Student: Which surface of the target does this nanobody cover?

Tutor: It covers a patch made mostly of beta strands, with charged side chains among nonpolar ones. The target is the Activator of Hsp90 ATPase homologue 1/2-like C-terminal domain-containing protein from Candidatus Lokiarchaeota archaeon. Every structure and outcome here is computed rather than measured.

Student: The target sequence is: MPKIAGNIKIETNPEKIYNILTDGEQTVKWNPIVNEITVLEEHKYLLKSTIGDMTINKIESVKDVYIKWRMEQSDLHSMGYILEEKLPISKVELWVEFEDKKFKKQFKEAANLTLEGLKKYIDYIEAGGNILEYKKQ

The starting nanobody is: DVQLVESGGGLVQPGGSLRLSCAASESSSFDYVVAWYRQGPGEQRELVAVIMRNSKPYYADSVKGRFTISRDNAKNMVYLLMSNLRPEDTAVYYCNRLGEEPWGQGTQVTVSS

Folding the sequences together gives this model.
Amino acid sequence: MPKIAGNIKIETNPEKIYNILTDGEQTVKWNPIVNEITVLEEHKYLLKSTIGDMTINKIESVKDVYIKWRMEQSDLHSMGYILEEKLPISKVELWVEFEDKKFKKQFKEAANLTLEGLKKYIDYIEAGGNILEYKKQ
Amino acid sequence: DVQLVESGGGLVQPGGSLRLSCAASESSSFDYVVAWYRQGPGEQRELVAVIMRNSKPYYADSVKGRFTISRDNAKNMVYLLMSNLRPEDTAVYYCNRLGEEPWGQGTQVTVSS
């Protein structure tokens, strides 16, 4: 199964990053590739995104360390975040597994945008920003 | 892509110890976050232990205090030392890069009196 990965450094602790990532409903606020989100169940959401519509389900996690999402109705199969503490920063790795190699470039670009969006959101919060007023981009 | 291969399984009495090994199939940079999973008879797969690139370990509550995960980056090895084994630890044990598929063949651990 084809795979891509990216990483980014964020000046915060892994707990804050984990809490944002595990709150799937919050994703539309910060992730530039996500246009709409519908809560189906706890840990299960319908996404409308720039890379297609899909259902995502959180299937595995380790608090402050790791989250795995399973995707359905998409060429995306699964994705995961791995959080490594390197105070005063955290390294966030995002890996993605998918079916068809022809999407590798598209999914790598989406992963990078996701990581950049996450960093911008968290940097805004760390600078004292009000999340109710945040505009992604 | 590097494949990880499990070994070291066997039959052991309750209270005994066993060390599992997870080896890279090729000699290359071993720069991964590695996990051990297990699947008992008729049970769902469960995450047992994780070892970060900096050797920081994490454990499932069911094994905390009894199992120790470690890594030797010079030898491209990850180990799972299982102590004070119980019948409920009987399972096929799998190692892989954290969260990745496909799973290898696994190594059977059987704890039986």
């Amino acid at each position: 199964m084809p795979k891509i990965a990216g990483n980014i450094k964020i000046e915060t602790n892994p707990e804050k990053i984990y809490n944002i990532l595990t709150d799937g409903e919050q994703t539309v606020k910060w992730n530039p590739i996500v246009n709409e989100i519908t809560v189906l169940e706890e840990h299960k959401y319908l996404l409308k995104s720039t890379i297609g519509d899909m259902t995502i389900n959180k299937i595995e996690s380790v608090k402050d360390v790791y989250i795995k999402w399973r995707m359905e109705q998409s060429d995306l199969h699964s994705m995961g975040y791995i959080l490594e503490e390197k105070l005063p920063i955290s390294k966030v790795e995002l890996w993605v597994e998918f079916e068809d190699k022809k999407f590798k470039k598209q999914f790598k670009e989406a992963a990078n945008l996701t990581l950049e969006g996450l960093k911008k959101y968290i940097d805004y919060i760390e600078a004292g920003g009000n999340i109710l007023e945040y505009k992604k981009q | 892509d590097v494949q990880l291969v499990e070994s070291g399984g066997g039959l052991v009495q309750p209270g005994g110890s066993l060390r599992l090994s997870c080896a890279a199939s090729e000699s290359s940079s071993f720069d991964y976050v590695v996990a051990w999973y297990r699947q008992g008879p008729g049970e769902q797969r469960e995450l047992v232990a994780v070892i970060m690139r900096n050797s920081k370990p994490y454990y499932a509550d069911s094994v905390k205090g009894r199992f120790t995960i470690s890594r030797d980056n010079a030898k491209n090895m990850v180990y799972l030392l299982m102590s004070n084994l119980r019948p409920e630890d009987t399972a096929v044990y799998y190692c892989n890069r954290l969260g990745e598929e496909p799973w290898g063949q696994g190594t059977q651990v059987t704890v039986s009196s």

Numbering runs sequentially along each chain, without an antibody scheme. Each variant is compared with the parent sequence, meaning the best design so far. What does L98->F in the binder's CDR3 do?

Tutor: It is predicted to be severely damaging. L98 rests against the target's Y66 and I82, and with phenylalanine the nanobody has no reliable placement. The rigid ring may fit that spot poorly.

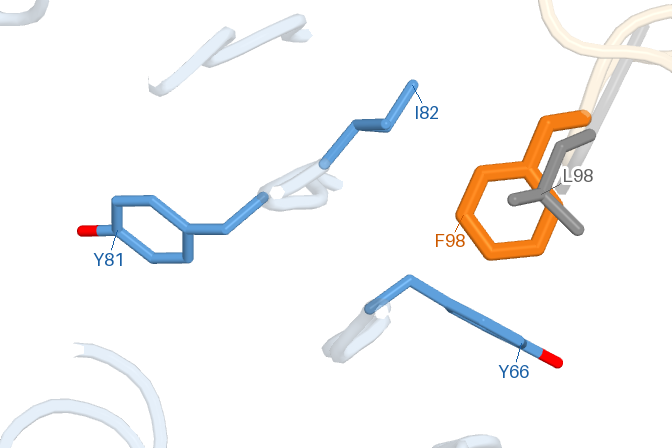
L98->F is shown near target Y66, Y81 and I82, with the old side chain gray, the new one orange and target residues blue. In every panel, a dashed line is a polar contact in that particular model; some don't hold up in repeat predictions, and the text doesn't count them.

Student: What about L98->K?

Tutor: That is computed to be strongly unfavorable, again without a dependable binding pose. Lysine probably brings a charge where leucine makes nonpolar contact with target Y66 and I82.

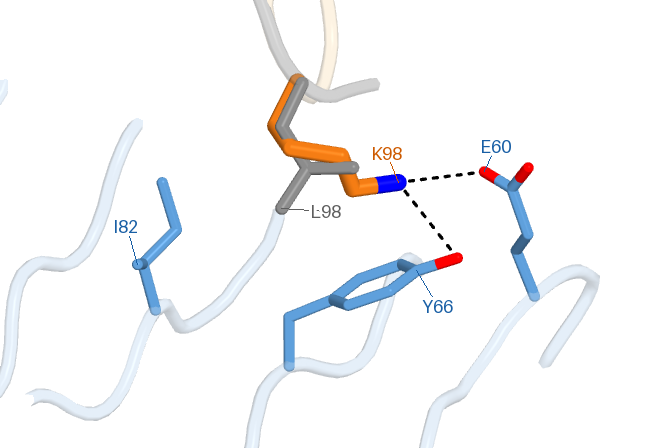
L98->K is shown with target E60, Y66 and I82.

Student: How does Y58->S in CDR2 fare?

Tutor: It is computed to be unfavorable. The tyrosine lies against target V62 and V65, which serine hardly reaches. Losing that hydrophobic cover is the likely cost.

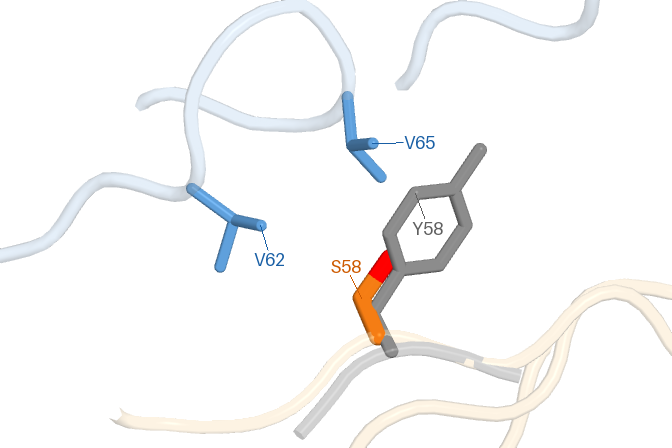
Y58->S appears beside target V62 and V65.

Student: And L98->Y?

Tutor: This substitution is predicted to be very damaging, and the complex cannot be modelled with confidence. Since both rings and lysine fare badly, target Y66 and I82 seem to prefer a compact aliphatic partner.

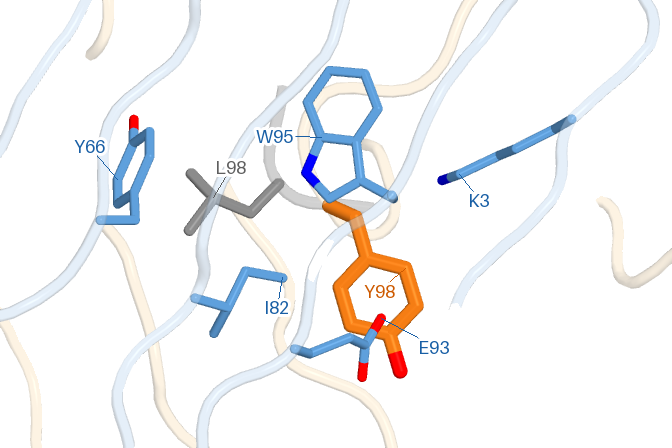
L98->Y is drawn among target K3, Y66, I82, E93 and W95.

Student: What happens with K56->R in CDR2 plus G99->D in CDR3?

Tutor: The pair is predicted to be tolerated, with no clear change, so the parent sequence stays. Where K56 only grazes target E85, R56 forms a salt bridge. G99's backbone hydrogen bond to target K68 is replaced by one from D99 to target K3, along with a salt bridge to K3 and packing on W95. Binder Y37 and L98 gain contact with target K68, and binder E101 with target R70. However, D99 sits near the target's acidic E93, and repulsion may offset the gains.

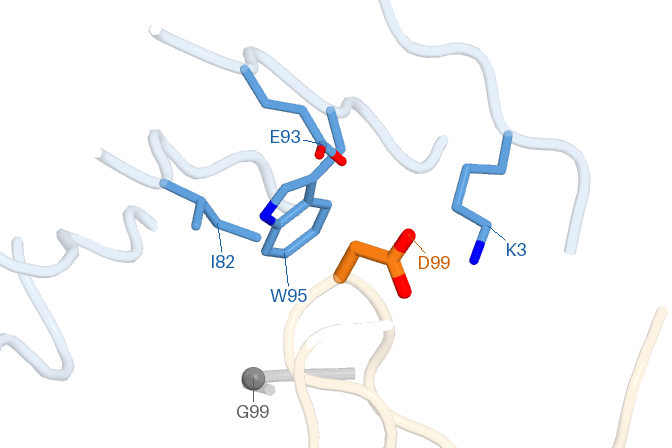
G99->D is shown with target K3, I82, E93 and W95, with the old binder laid onto the new pose.

Student: What about R53->I in CDR2 with G99->M?

Tutor: Together they are computed to be highly unfavorable, leaving no trustworthy pose. Isoleucine cannot replace R53's salt bridges to target E84 and E93, and methionine may disturb the backbone bond to target K68. Neither can be blamed separately.

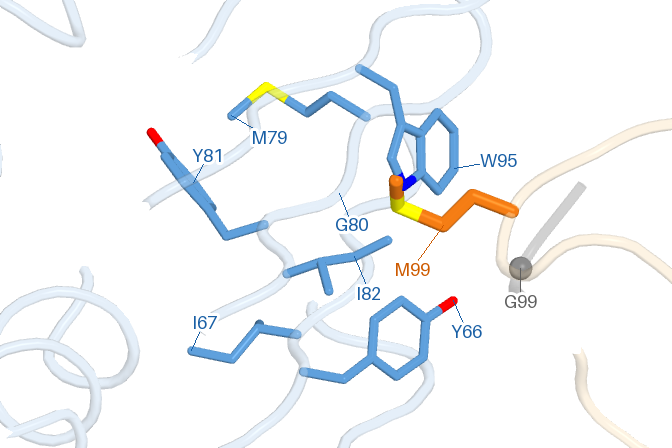
G99->M is laid onto the earlier design's pose, near target residues including Y66, I82 and W95.

Student: And R53->V alone?

Tutor: It is predicted to be damaging. Valine just brushes target E84, and the salt bridges to E84 and E93 disappear. That acidic pair apparently suits arginine despite the target's positive K91 nearby.

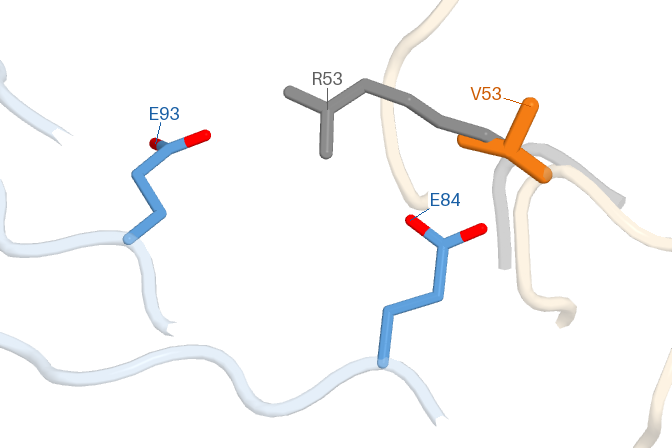
R53->V appears with target E84 and E93.

Student: What does M52->L in CDR2 do?

Tutor: It is computed to be favorable, and L52 enters the parent sequence. Methionine touches target V65 and E84. Leucine keeps only the E84 contact, but binder R53 gains a backbone hydrogen bond to E84. The shorter, branched side chain may let the loop settle closer to that strand.

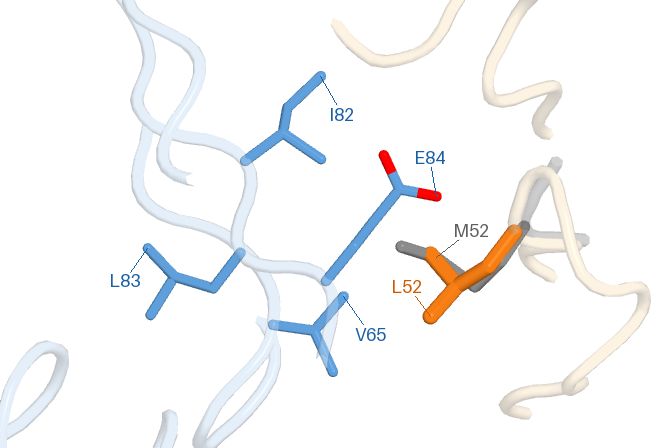
M52->L is shown with target V65, I82, L83 and E84.

Student: How about Y58->L?

Tutor: That is predicted to be severely damaging, with the nanobody's placement left uncertain. Hydrophobicity alone seems unable to replace the flat ring over target V62 and V65. The contacts do not explain why leucine costs more than serine.

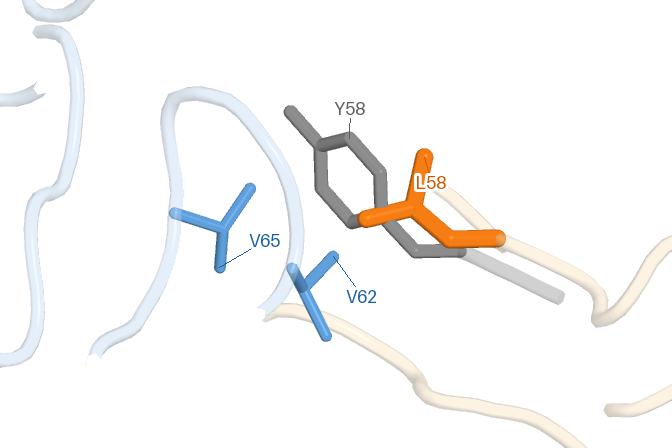
Y58->L is drawn beside target V62 and V65.

Student: What comes of E100->W in CDR3?

Tutor: The variant is computed to be unfavorable. Tryptophan still leans on target K3 and removes a negative charge near target E97. But the salt bridge to K3 goes, as does binder G99's backbone bond to target K68, and those losses probably outweigh the relief.

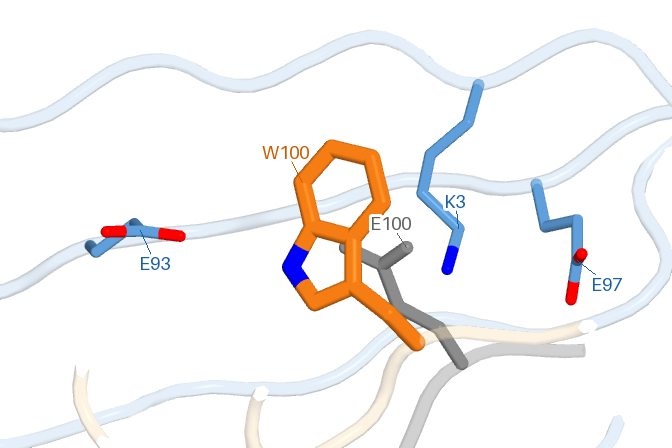
E100->W appears with target K3, E93 and E97.

Student: And next door, E101->S?

Tutor: It is predicted to be highly advantageous, so S101 joins L52 in the parent sequence. E101 forms a salt bridge with target K68, but its backbone bond to target E97 holds it near another acid. Serine keeps that bond, adds a side-chain hydrogen bond to E97 and bonds through backbone to target K3. Binder L47 also comes against target E60. Turning repulsion into hydrogen bonding plausibly repays the lost salt bridge.

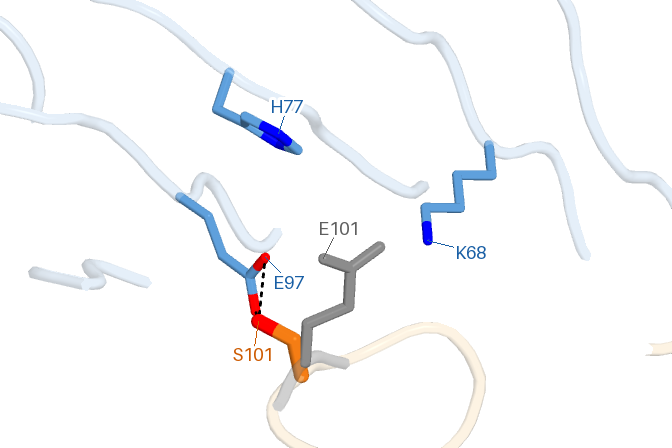
E101->S is shown with target K68, H77 and E97.

Student: What does E100->W do with S101 in place?

Tutor: Here it is computed to be strongly unfavorable. In this parent sequence, E100 pairs with target K3 and lies against W95, though close to the acidic E93 and E97. Tryptophan offers only packing on K3. A new contact between binder V33 and target E84 apparently cannot make up for the missing charge pair.

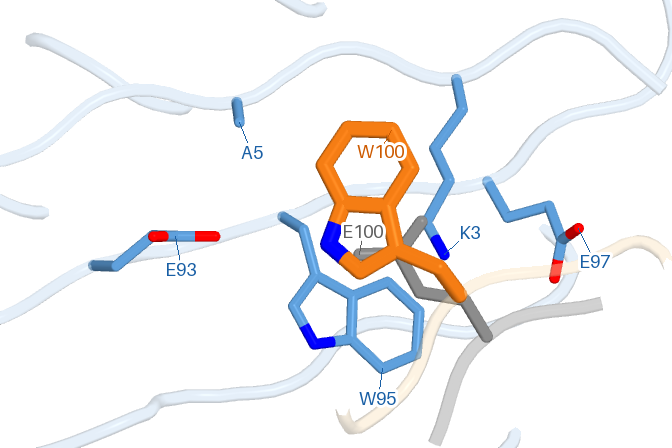
E100->W is drawn among target K3, A5, E93, W95 and E97.

Student: What about V33->Y in CDR1 together with L52->N?

Tutor: The combination is predicted to be very damaging, and no convincing pose emerges. V33 normally touches target I82, and L52 touches target E84. Tyrosine may crowd its site, or polar asparagine may pack poorly, but their effects cannot be separated.

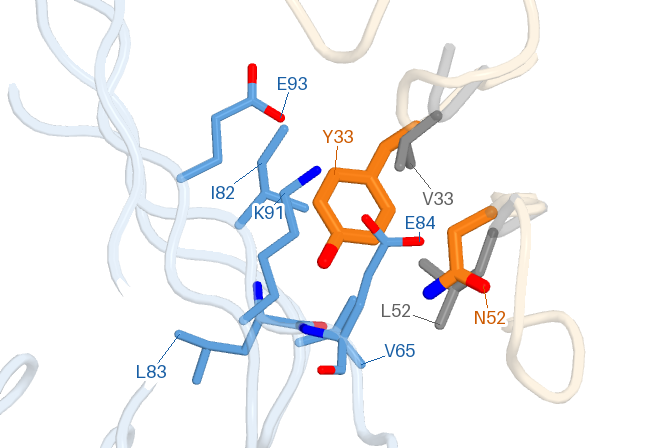
V33->Y and L52->N are laid onto the earlier design's pose, near target residues including V65, I82 and E84.

Student: How does S101->A fare?

Tutor: It is computed to be sharply unfavorable. Alanine holds no lasting contact, losing even serine's backbone bonds to target K3 and E97. Binder L47 also leaves target E60, and binder L98 leaves target I82. Since only a hydroxyl is removed, its bond to E97 probably helps position the loop, and small size alone is insufficient.

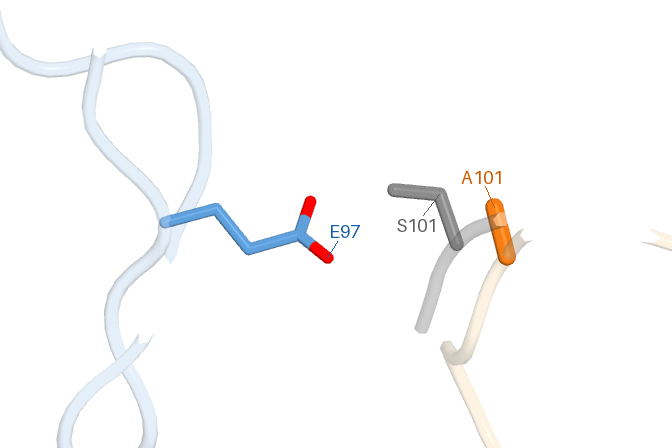
S101->A appears beside target E97.

Student: And R53->A with Y58->F?

Tutor: This variant is predicted to be severely damaging and lacks a reliable pose. Alanine gives up the salt bridges to target E84 and E93, while phenylalanine keeps the ring that covers target V62 and V65 but drops the hydroxyl. R53->V makes the lost arginine a suspect, though Y58->F may contribute.

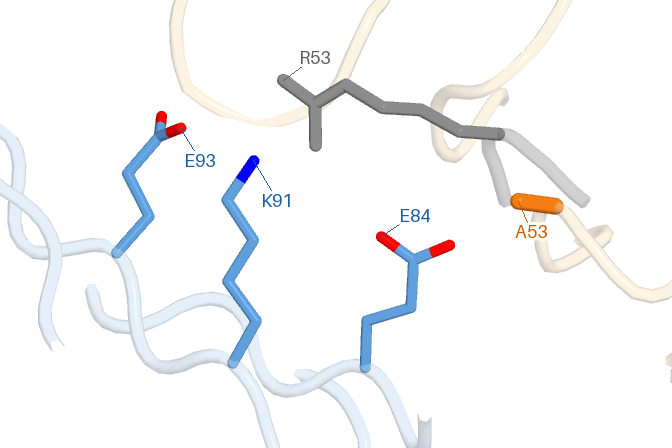
R53->A is shown with target E84, K91 and E93.

Student: What happens when E100->W comes with P102->E, also in CDR3?

Tutor: The pair is predicted to be advantageous, and both substitutions pass into the parent sequence. W100 again trades the salt bridge with target K3 for packing. Whereas P102 scarcely meets K3, E102 supplies that salt bridge, touches target M1 and hydrogen-bonds to its backbone. Binder S101 loses its backbone bond to K3 and gains a hydrogen bond to target K68. Because W100 alone is unfavorable, E102 makes the difference, probably by taking over the charge pairing.

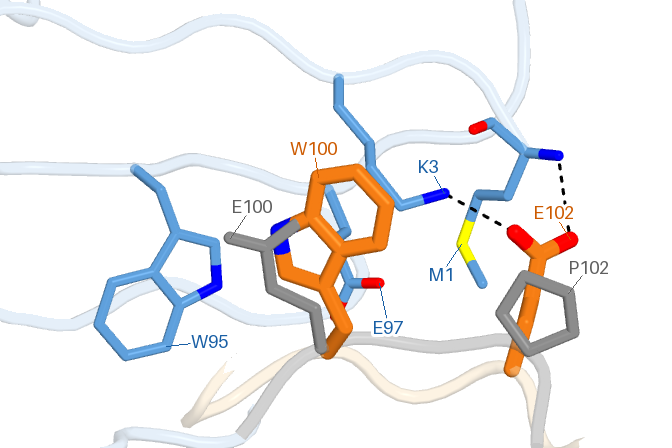
E100->W and P102->E appear with target M1, K3, W95 and E97.

Student: What about L52->F plus L98->F?

Tutor: They are computed to be strongly unfavorable. F52 reaches target V65 as well as E84, and F98 retains leucine's partners, Y66 and I82. Binder K56 and R97 even gain salt bridges to target E85 and E93, and binder W100 meets target W95. Binder Y58 does lose target V65, perhaps through crowding, but the contacts do not fully explain so large a cost.

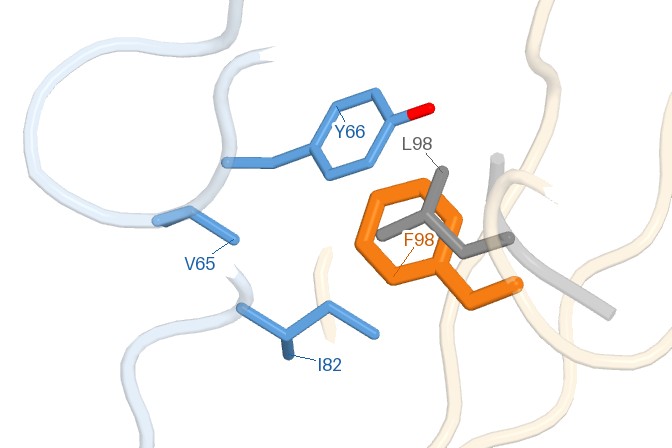
L98->F is drawn with target V65, Y66 and I82.

Student: And W100->D with E102->P?

Tutor: That is predicted to be very damaging. D100 forms a salt bridge with target K3 but brings negative charge near target E97. Proline gives up E102's hold on target M1 and K3, and binder S101 loses its bond to target K68. The acid seems better placed at 102 than at 100.

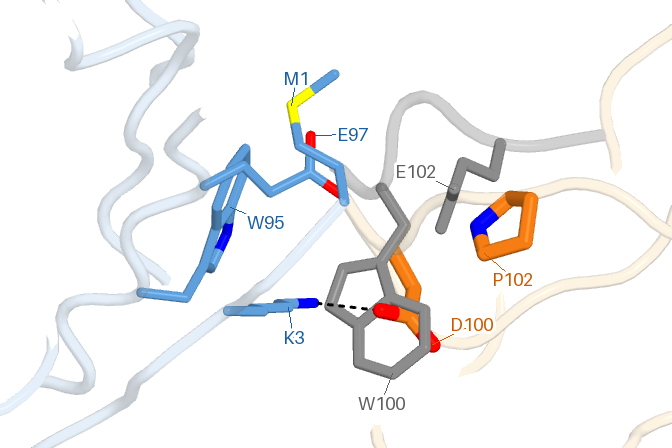
W100->D and E102->P are shown with target M1, K3, W95 and E97.

Student: Which design is best overall?

Tutor: The one carrying M52->L, E100->W, E101->S and P102->E is computed to be far more favorable than the start, with a confidently predicted interface. Its sequence is: DVQLVESGGGLVQPGGSLRLSCAASESSSFDYVVAWYRQGPGEQRELVAVILRNSKPYYADSVKGRFTISRDNAKNMVYLLMSNLRPEDTAVYYCNRLGWSEWGQGTQVTVSS

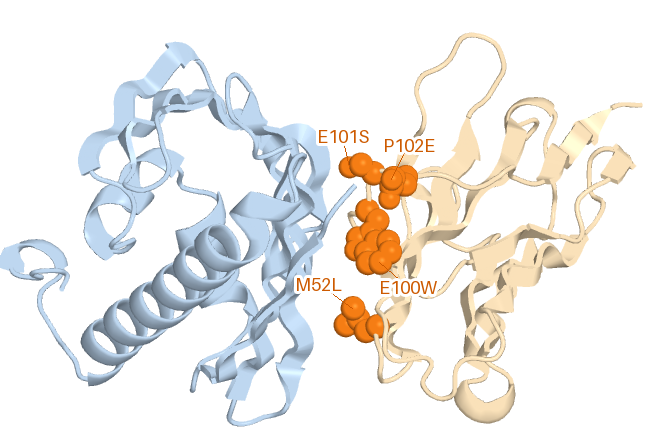
The whole final complex shows the target in pale blue and the binder in pale orange, with side chains that differ from the start as orange spheres.

Student: So what does this target want from a binder?

Tutor: The predictions favor moderately sized aliphatic side chains for packing: binder L98 on target Y66 and I82, and binder L52 on target E84. They favor arginine at 53 for the target's E84 and E93, and tyrosine at 58 across its V62 and V65. Binder V33 on target I82 and framework Y37 on target E60 complete that surface, though neither is varied alone.

In CDR3, they favor a small hydrogen-bonding serine at 101 for target E97 and K68, beside G99's backbone bond to K68. They also favor an acidic partner for target K3, best supplied here by E102 alongside W100.

They weigh against rings or lysine at 98, small nonpolar replacements for R53, serine or leucine at 58, glutamate or alanine at 101, and tryptophan at 100 without a nearby acid to pair with the target's K3.